Q: A phenylalanine on a loop, with a lysine beside it, marks this site on single-stranded DNA-binding protein.

The target is: MANVKDLLNKYSNGGVKFDYDNEKERDYIKLGELDMSKTYPIEALFINTKGKFGDQGVIISGDYIVNLPNHLTEMIEDMRKDEEMVDAINQRLFDFEIYEFESKKYNRKSHSINLVPSEKTKQEVEPESEKSR

The starting minibinder is: SRVERVLKFVLQLADRKYPEPPSEEEFREILRRELRGLTRDELIEVGREFYEEEGDIIKKEVFEEVIEEVSQ

Computed backbone of the complex, before any changes:
């Protein structure tokens, strides 16, 4: 079981602005191992730049360190550069949900995410929040 | 293609659960065998495509180490 502090020491590229518990022990998990019927909190976003064949996005989410497939890296990079998005994440305004799609090239299921309003946001702002398309 | 065949095999190995998940040593040994003989361009493509699909940092690190090893 790894913790985020060890990841920051090994993979950090500096400039982290997220407000989360970096001493908490968390389990590594792949996107496809999460429950597609649930949403998960977004607490922090990292880019692991140590990989020889490309950078990897990482989501800190409750008890998990969620390691993303690299096709999602650009999305995570963009979110980290957006100060309004970082502030919204620090306010816990967004969760994510998982969806899958067929990778015909490798005959396997691949996974991606949608951003969704958190329960905190739903209670205060909108009656309809789960539309994904 | 040779790259596509290798990728299908190693991704299936990385996903294996039965009879048990591969140990790090088993994964490493099989990678050595499957990546042997690929050209430099093929190894780069295999590494990039594996990273696109695989999220496990430990498996990615083993993959990098083996690619570097067989490239010598």
């Amino acid at each position: 079981m790894a913790n985020v502090k060890d990841l920051l020491n090994k993979y950090s590229n500096g400039g982290v602005k997220f407000d989360y518990d970096n001493e908490k022990e968390r389990d590594y998990i792949k996107l496809g191992e999460l429950d597609m019927s649930k949403t998960y909190p977004i607490e922090a976003l990292f880019i692991n730049t140590k990989g020889k064949f490309g950078d990897q996005g990482v989501i800190i989410s409750g008890d998990y360190i969620v390691n993303l497939p690299n096709h999602l890296t650009e999305m995570i990079e963009d979110m980290r550069k957006d100060e309004e998005m970082v502030d919204a994440i620090n306010q816990r305004l967004f969760d994510f949900e998982i969806y899958e799609f067929e990778s015909k090239k490798y005959n396997r299921k691949s996974h991606s995410i949608n951003l969704v309003p958190s329960e905190k946001t739903k209670q205060e702002v909108e009656p309809e929040s789960e539309k994904s398309r | 293609s040779r790259v596509e065949r290798v990728l299908k095999f190693v991704l299936q190995l990385a996903d294996r659960k039965y009879p048990e998940p591969p140990s790090e040593e088993e994964f490493r040994e099989i990678l050595r065998r499957e990546l042997r003989g690929l050209t430099r361009d093929e190894l780069i493509e295999v590494g990039r495509e594996f990273y696109e699909e695989e999220g496990d940092i430990i498996k990615k690190e083993v993959f990098e180490e083996v690619i570097e090893e067989v490239s010598q």

How are its mutants judged?

A: All structures and outcomes here are computed, not measured. Each mutant is built from and compared with the best design so far, called the template.

Q: What does E52L do? Binder E52 lies against target N70 and H71, hydrogen bonding to both backbones.

A: The modelled interface deteriorates, and no reliable pose emerges. Leucine probably suits this polar spot poorly.

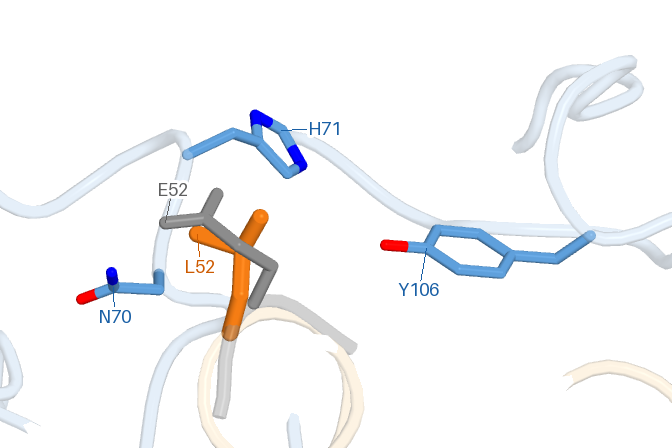
E52L beside target N70, H71 and Y106, with the old side chain gray, the new one orange and target residues blue. Each close-up shows one of several predicted models, with close polar atoms joined by dashes; the description keeps to bonds found in a majority of the models.

Q: And E54L, where the binder's loop glutamate forms a salt bridge with target K30?

A: It is expected to hurt. The binder's placement is uncertain, but leucine cannot pair with a charge, which may explain the loss.

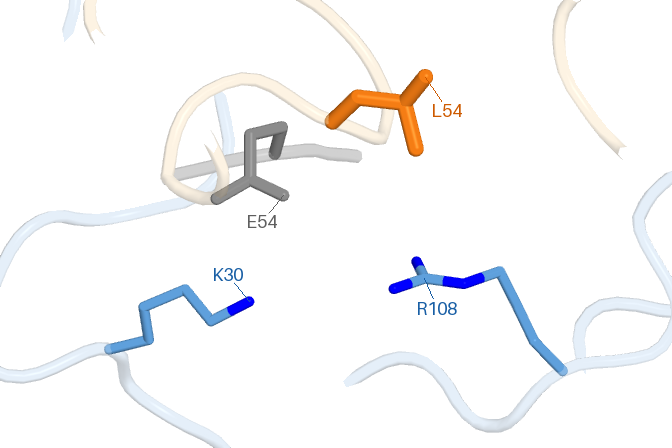
E54L overlaid on the template's pose, near target K30 and R108.

Q: What about Y51V with E54D? Besides that bridge, this involves binder Y51, which rests on target G51, F53, G54 and N70 and bonds backbone to backbone with N70.

A: The modelled interaction gets weaker, with no dependable geometry. The shorter side chains may fail to reach their partners, though the blame cannot be divided.

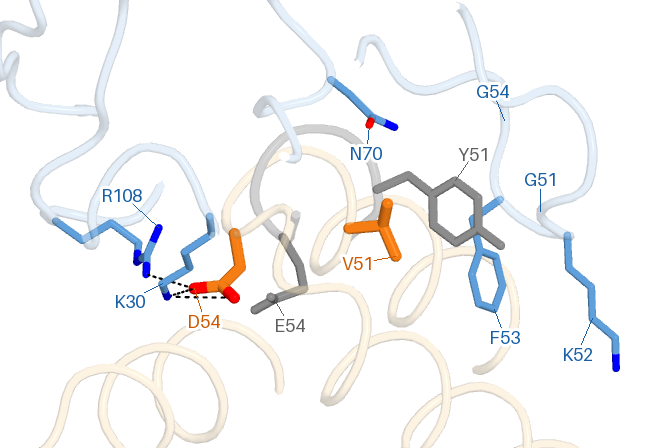
Y51V and E54D with target K30, F53 and N70.

Q: E52R reverses the charge facing target N70 and H71. What follows?

A: The modelled interface improves, and this mutant becomes the template. Binder R52 lies against target H71 and makes main-chain hydrogen bonds with N70 and H71, while binder E68 gains a salt bridge to target K52. The position seems to suit a long polar side chain without needing an acid.

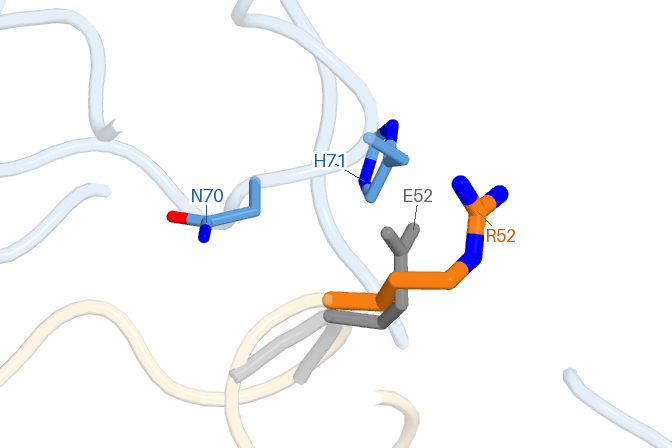
E52R beside target N70 and H71.

Q: How does Y51M fare, replacing the ring that rests on the target's F53 loop?

A: On this template it is expected to hurt. The new contacts are unresolved; perhaps methionine covers less of the loop.

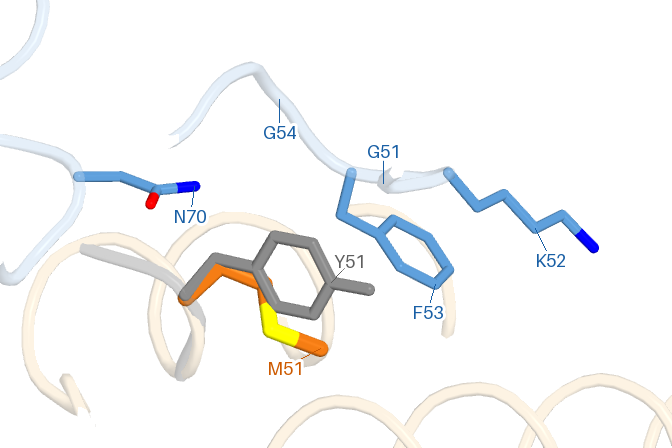
Y51M with target G51, F53, G54 and N70.

Q: And L11M with E64I? Binder L11 touches target Y106 and R108, while binder E64 touches target K52 and F53 and bonds to the K52 backbone.

A: The modelled interface deteriorates sharply, leaving no trustworthy pose. Isoleucine's side chain cannot hydrogen bond, a plausible cost, but L11M could also contribute.

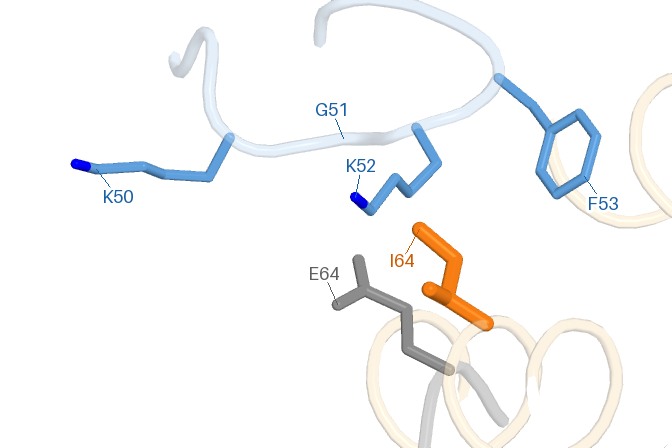
E64I near target K52 and F53.

Q: Binder E53 contacts target Y106, pairs with R108 and hydrogen bonds to S110. What does E53Y do?

A: The modelled interaction gets much weaker. The complex is poorly defined, but a bulky neutral ring probably cannot replace a carboxylate between those polar partners.

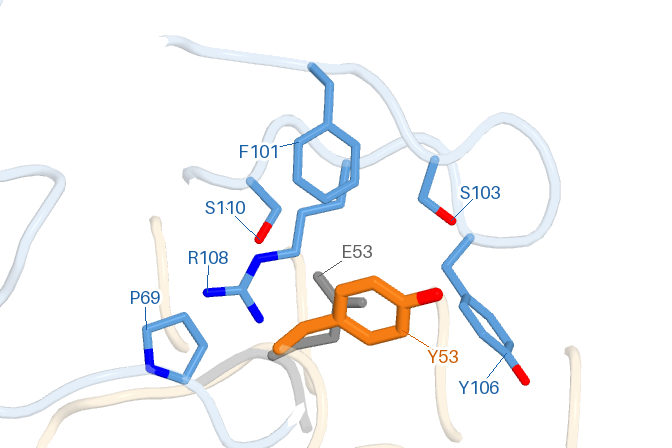
E53Y among target Y106, R108 and S110.

Q: What about G55E, at a loop glycine whose backbone bonds to target Q56?

A: That edit is expected to hurt, and the binder has no clear placement. Glycine may allow a turn or close approach that glutamate obstructs.

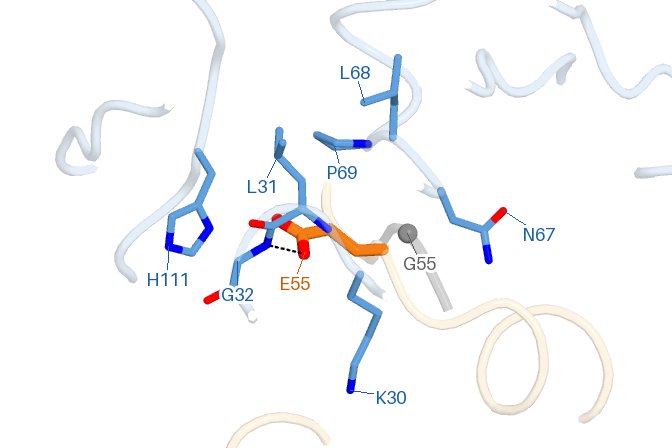
G55E near target K30, N67, L68 and P69.

Q: Binder K60 hydrogen bonds to target N70. How does K60L do?

A: The modelled interface deteriorates badly. New contacts cannot be read reliably, though losing the hydrogen bond donor is a likely cause.

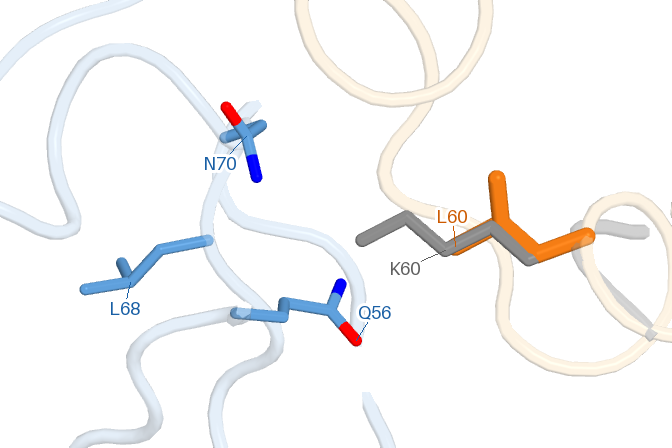
K60L beside target Q56, L68 and N70.

Q: And E49M? That glutamate forms a salt bridge with target K105, and both touches and hydrogen bonds to target Y106.

A: A much weaker modelled interaction results, without a settled pose. Methionine offers similar length, so the carboxylate is probably what is missed.

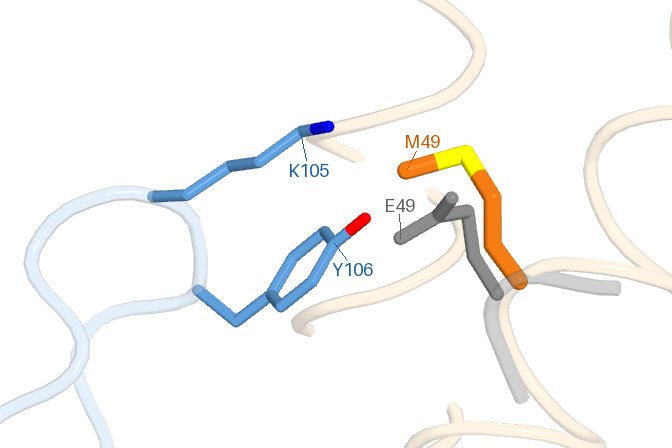
E49M overlaid on the template's pose, with target K105 and Y106.

Q: K60N puts an amide in place of the lysine bonded to target N70. What happens?

A: It is expected to hurt greatly, and the arrangement is uncertain. Asparagine can donate hydrogen bonds but is short and neutral, suggesting that reach or positive charge matters.

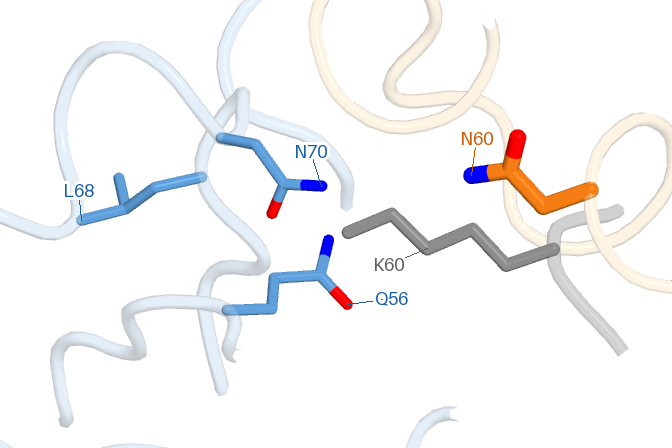
K60N beside target Q56, L68 and N70.

Q: What of L43I, at a leucine that only grazes target F53?

A: The modelled interface deteriorates. No convincing pose appears, and the contacts do not explain the loss.

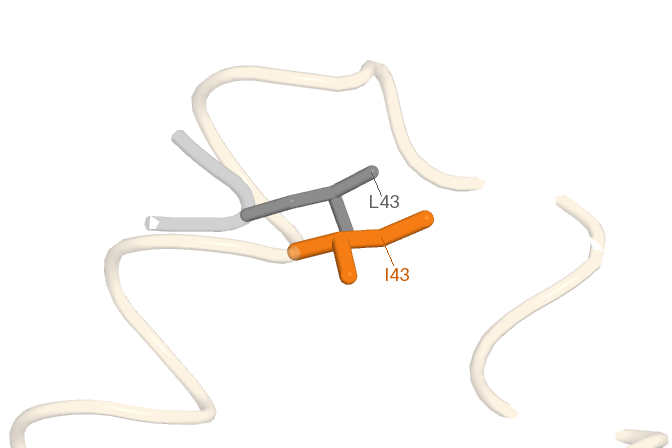
L43I, with no target residue close enough to draw.

Q: And R48I with K60R? Binder R48 leans on target F53, and binder K60 bonds to target N70.

A: The modelled interaction gets much stronger, so both edits join the template. Binder I48 keeps the F53 contact, while R60 retains the N70 bond, touches target Q56 and bonds to the backbone of target L68. Isoleucine plausibly suits the aromatic ring, and arginine offers more hydrogen bond donors, but neither edit is tested alone.

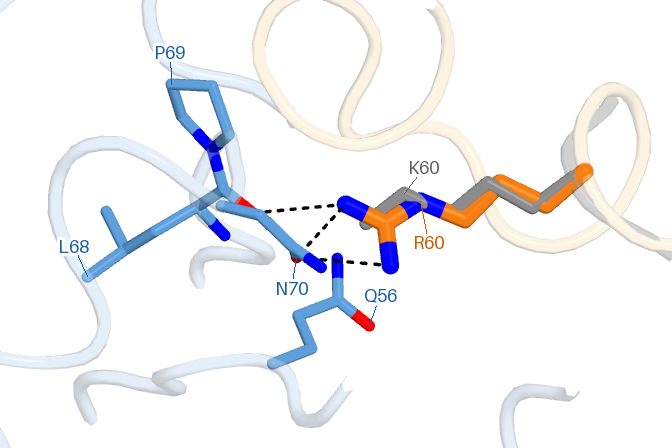
K60R with target Q56, L68, P69 and N70.

Q: What about Y51K with R60L? Binder Y51 lies along the target's F53 loop, now bonding to the backbones of both K52 and N70, and binder R60 meets target Q56, L68 and N70.

A: The modelled interface deteriorates severely, and its geometry is unreliable. Leucine presumably forfeits the polar contacts, as in K60L, while the new lysine may add its own penalty.

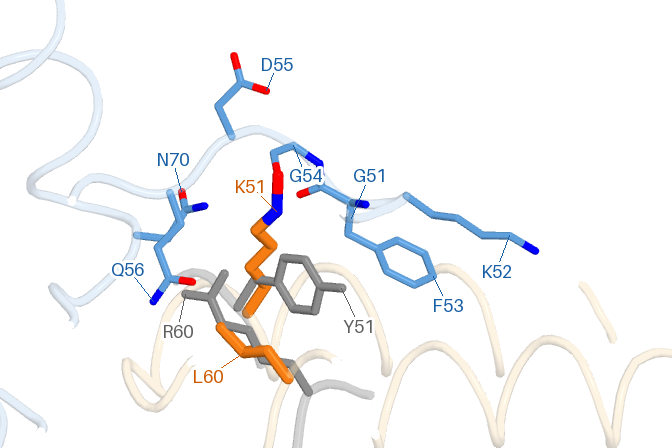
Y51K and R60L with target K52, F53, Q56 and N70.

Q: In this template, binder E49 just hydrogen bonds to target Y106. How does E49W fare?

A: Tryptophan is expected to hurt considerably, and its contacts remain unclear. Together with E49M, this suggests that hydrophobic bulk is no substitute for the acid.

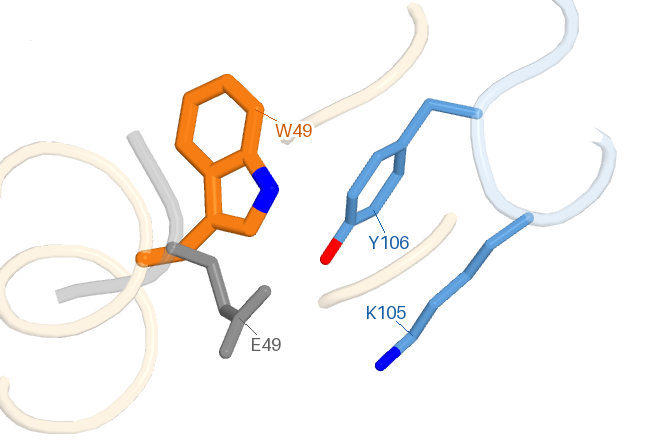
E49W overlaid on the template's pose, near target K105 and Y106.

Q: And K17N, at a loop lysine that brushes target G32?

A: The modelled interaction gets far weaker. Binder N17 makes no consistent contact; elsewhere, binder D15 loses its salt bridge to target R108, and binder E49 gains one to target K105. The lost bridge might matter, but local contacts do not account for so large an effect.

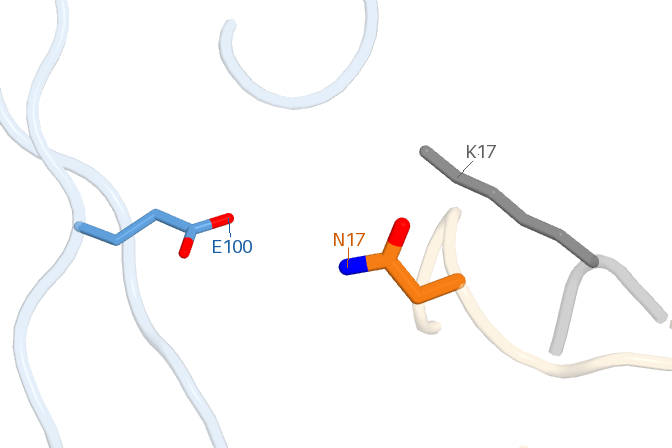
K17N near target E100, with the template overlaid on the mutant's pose.

Q: What does G47Q do, at a helical glycine that scarcely reaches target F53?

A: The modelled interface deteriorates steeply, with no credible pose. There may be no room for a larger residue, though the contacts cannot establish that.

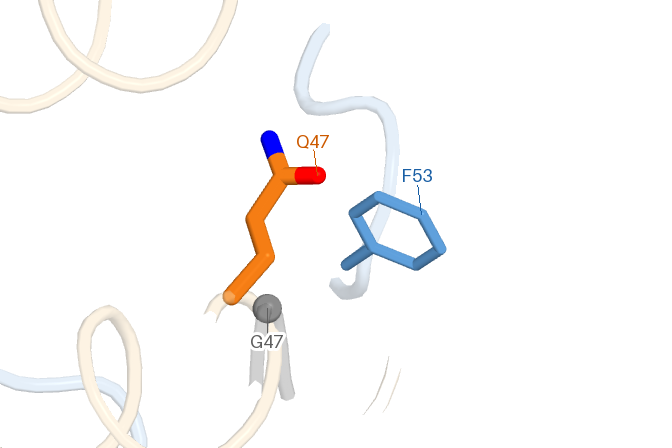
G47Q near target F53.

Q: What about Y51M on the current template, where the tyrosine touches target G51, F53, G54 and N70 and bonds to the K52 and N70 backbones?

A: This time it is expected to help, and it enters the template. Binder M51 keeps the F53 contact and the backbone bond to N70, although binder R60 loses its bond to target L68. The two Y51M mutants differ only by R48I and K60R, so that pair may reshape the surroundings to suit a flexible hydrophobic side chain.

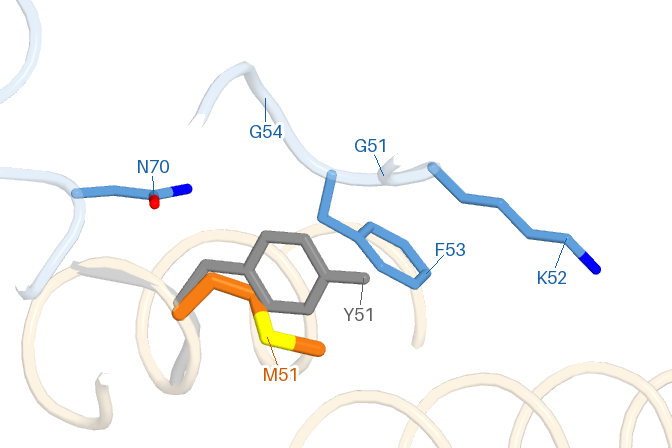
Y51M with target G51, K52, F53 and N70.

Q: And R52K with R60D? Binder R52 rests on target H71 and bonds through its backbone to N70 and H71; binder R60 touches target Q56 and bonds to N70.

A: The modelled interaction gets much weaker. The binder's new lysine keeps the backbone bonds but no longer rests on H71. Binder D60 instead meets target G51, K52 and F53, bonding to the latter two backbones, while binder E64 loses its bond to target K52. The two acids may compete for that loop, though the edits' effects cannot be separated.

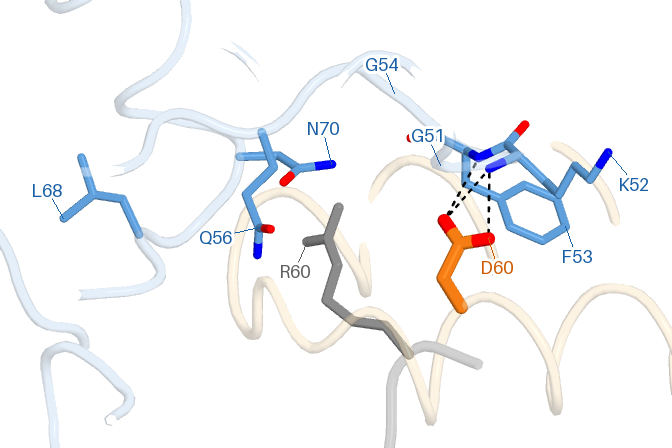
R60D with target G51, K52, F53, Q56 and N70.

Q: Which design comes out best overall?

A: The one carrying R48I, Y51M, E52R and K60R. Its modelled interface improves greatly on the start and is confidently predicted.

Its sequence is: SRVERVLKFVLQLADRKYPEPPSEEEFREILRRELRGLTRDELIEVGIEFMREEGDIIKREVFEEVIEEVSQ

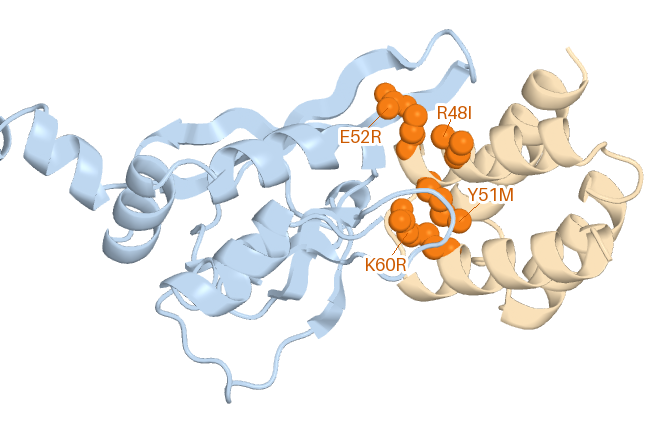
The whole final complex, with the target pale blue, the binder pale orange and side chains that differ from the start as orange spheres.

Q: So what does this target want from a binder?

A: The predictions favor hydrophobic contact with two target rings: binder I48, M51 and I67 around F53, and binder L7 and L11 against Y106. Between them, binder positions 51 and 52 bond to the target's backbone at N70 and H71. Arginine is the favored residue among those tried at 52 and, alongside I48, at 60. Methionine at 51 is favored only with R48I and K60R present.

They also favor keeping the binder's acids: E49 at target Y106, E53 at S110, E54 at K30, D15 at R108, and E64 and E68 at K52. Swapping in hydrophobic residues at binder positions 49, 52, 53, 54 or 60 is expected to hurt, as is shortening residue 60 or enlarging G47 or G55. Even binder K17 and L43, which hardly contact the target, are predicted to do better than the replacements tried.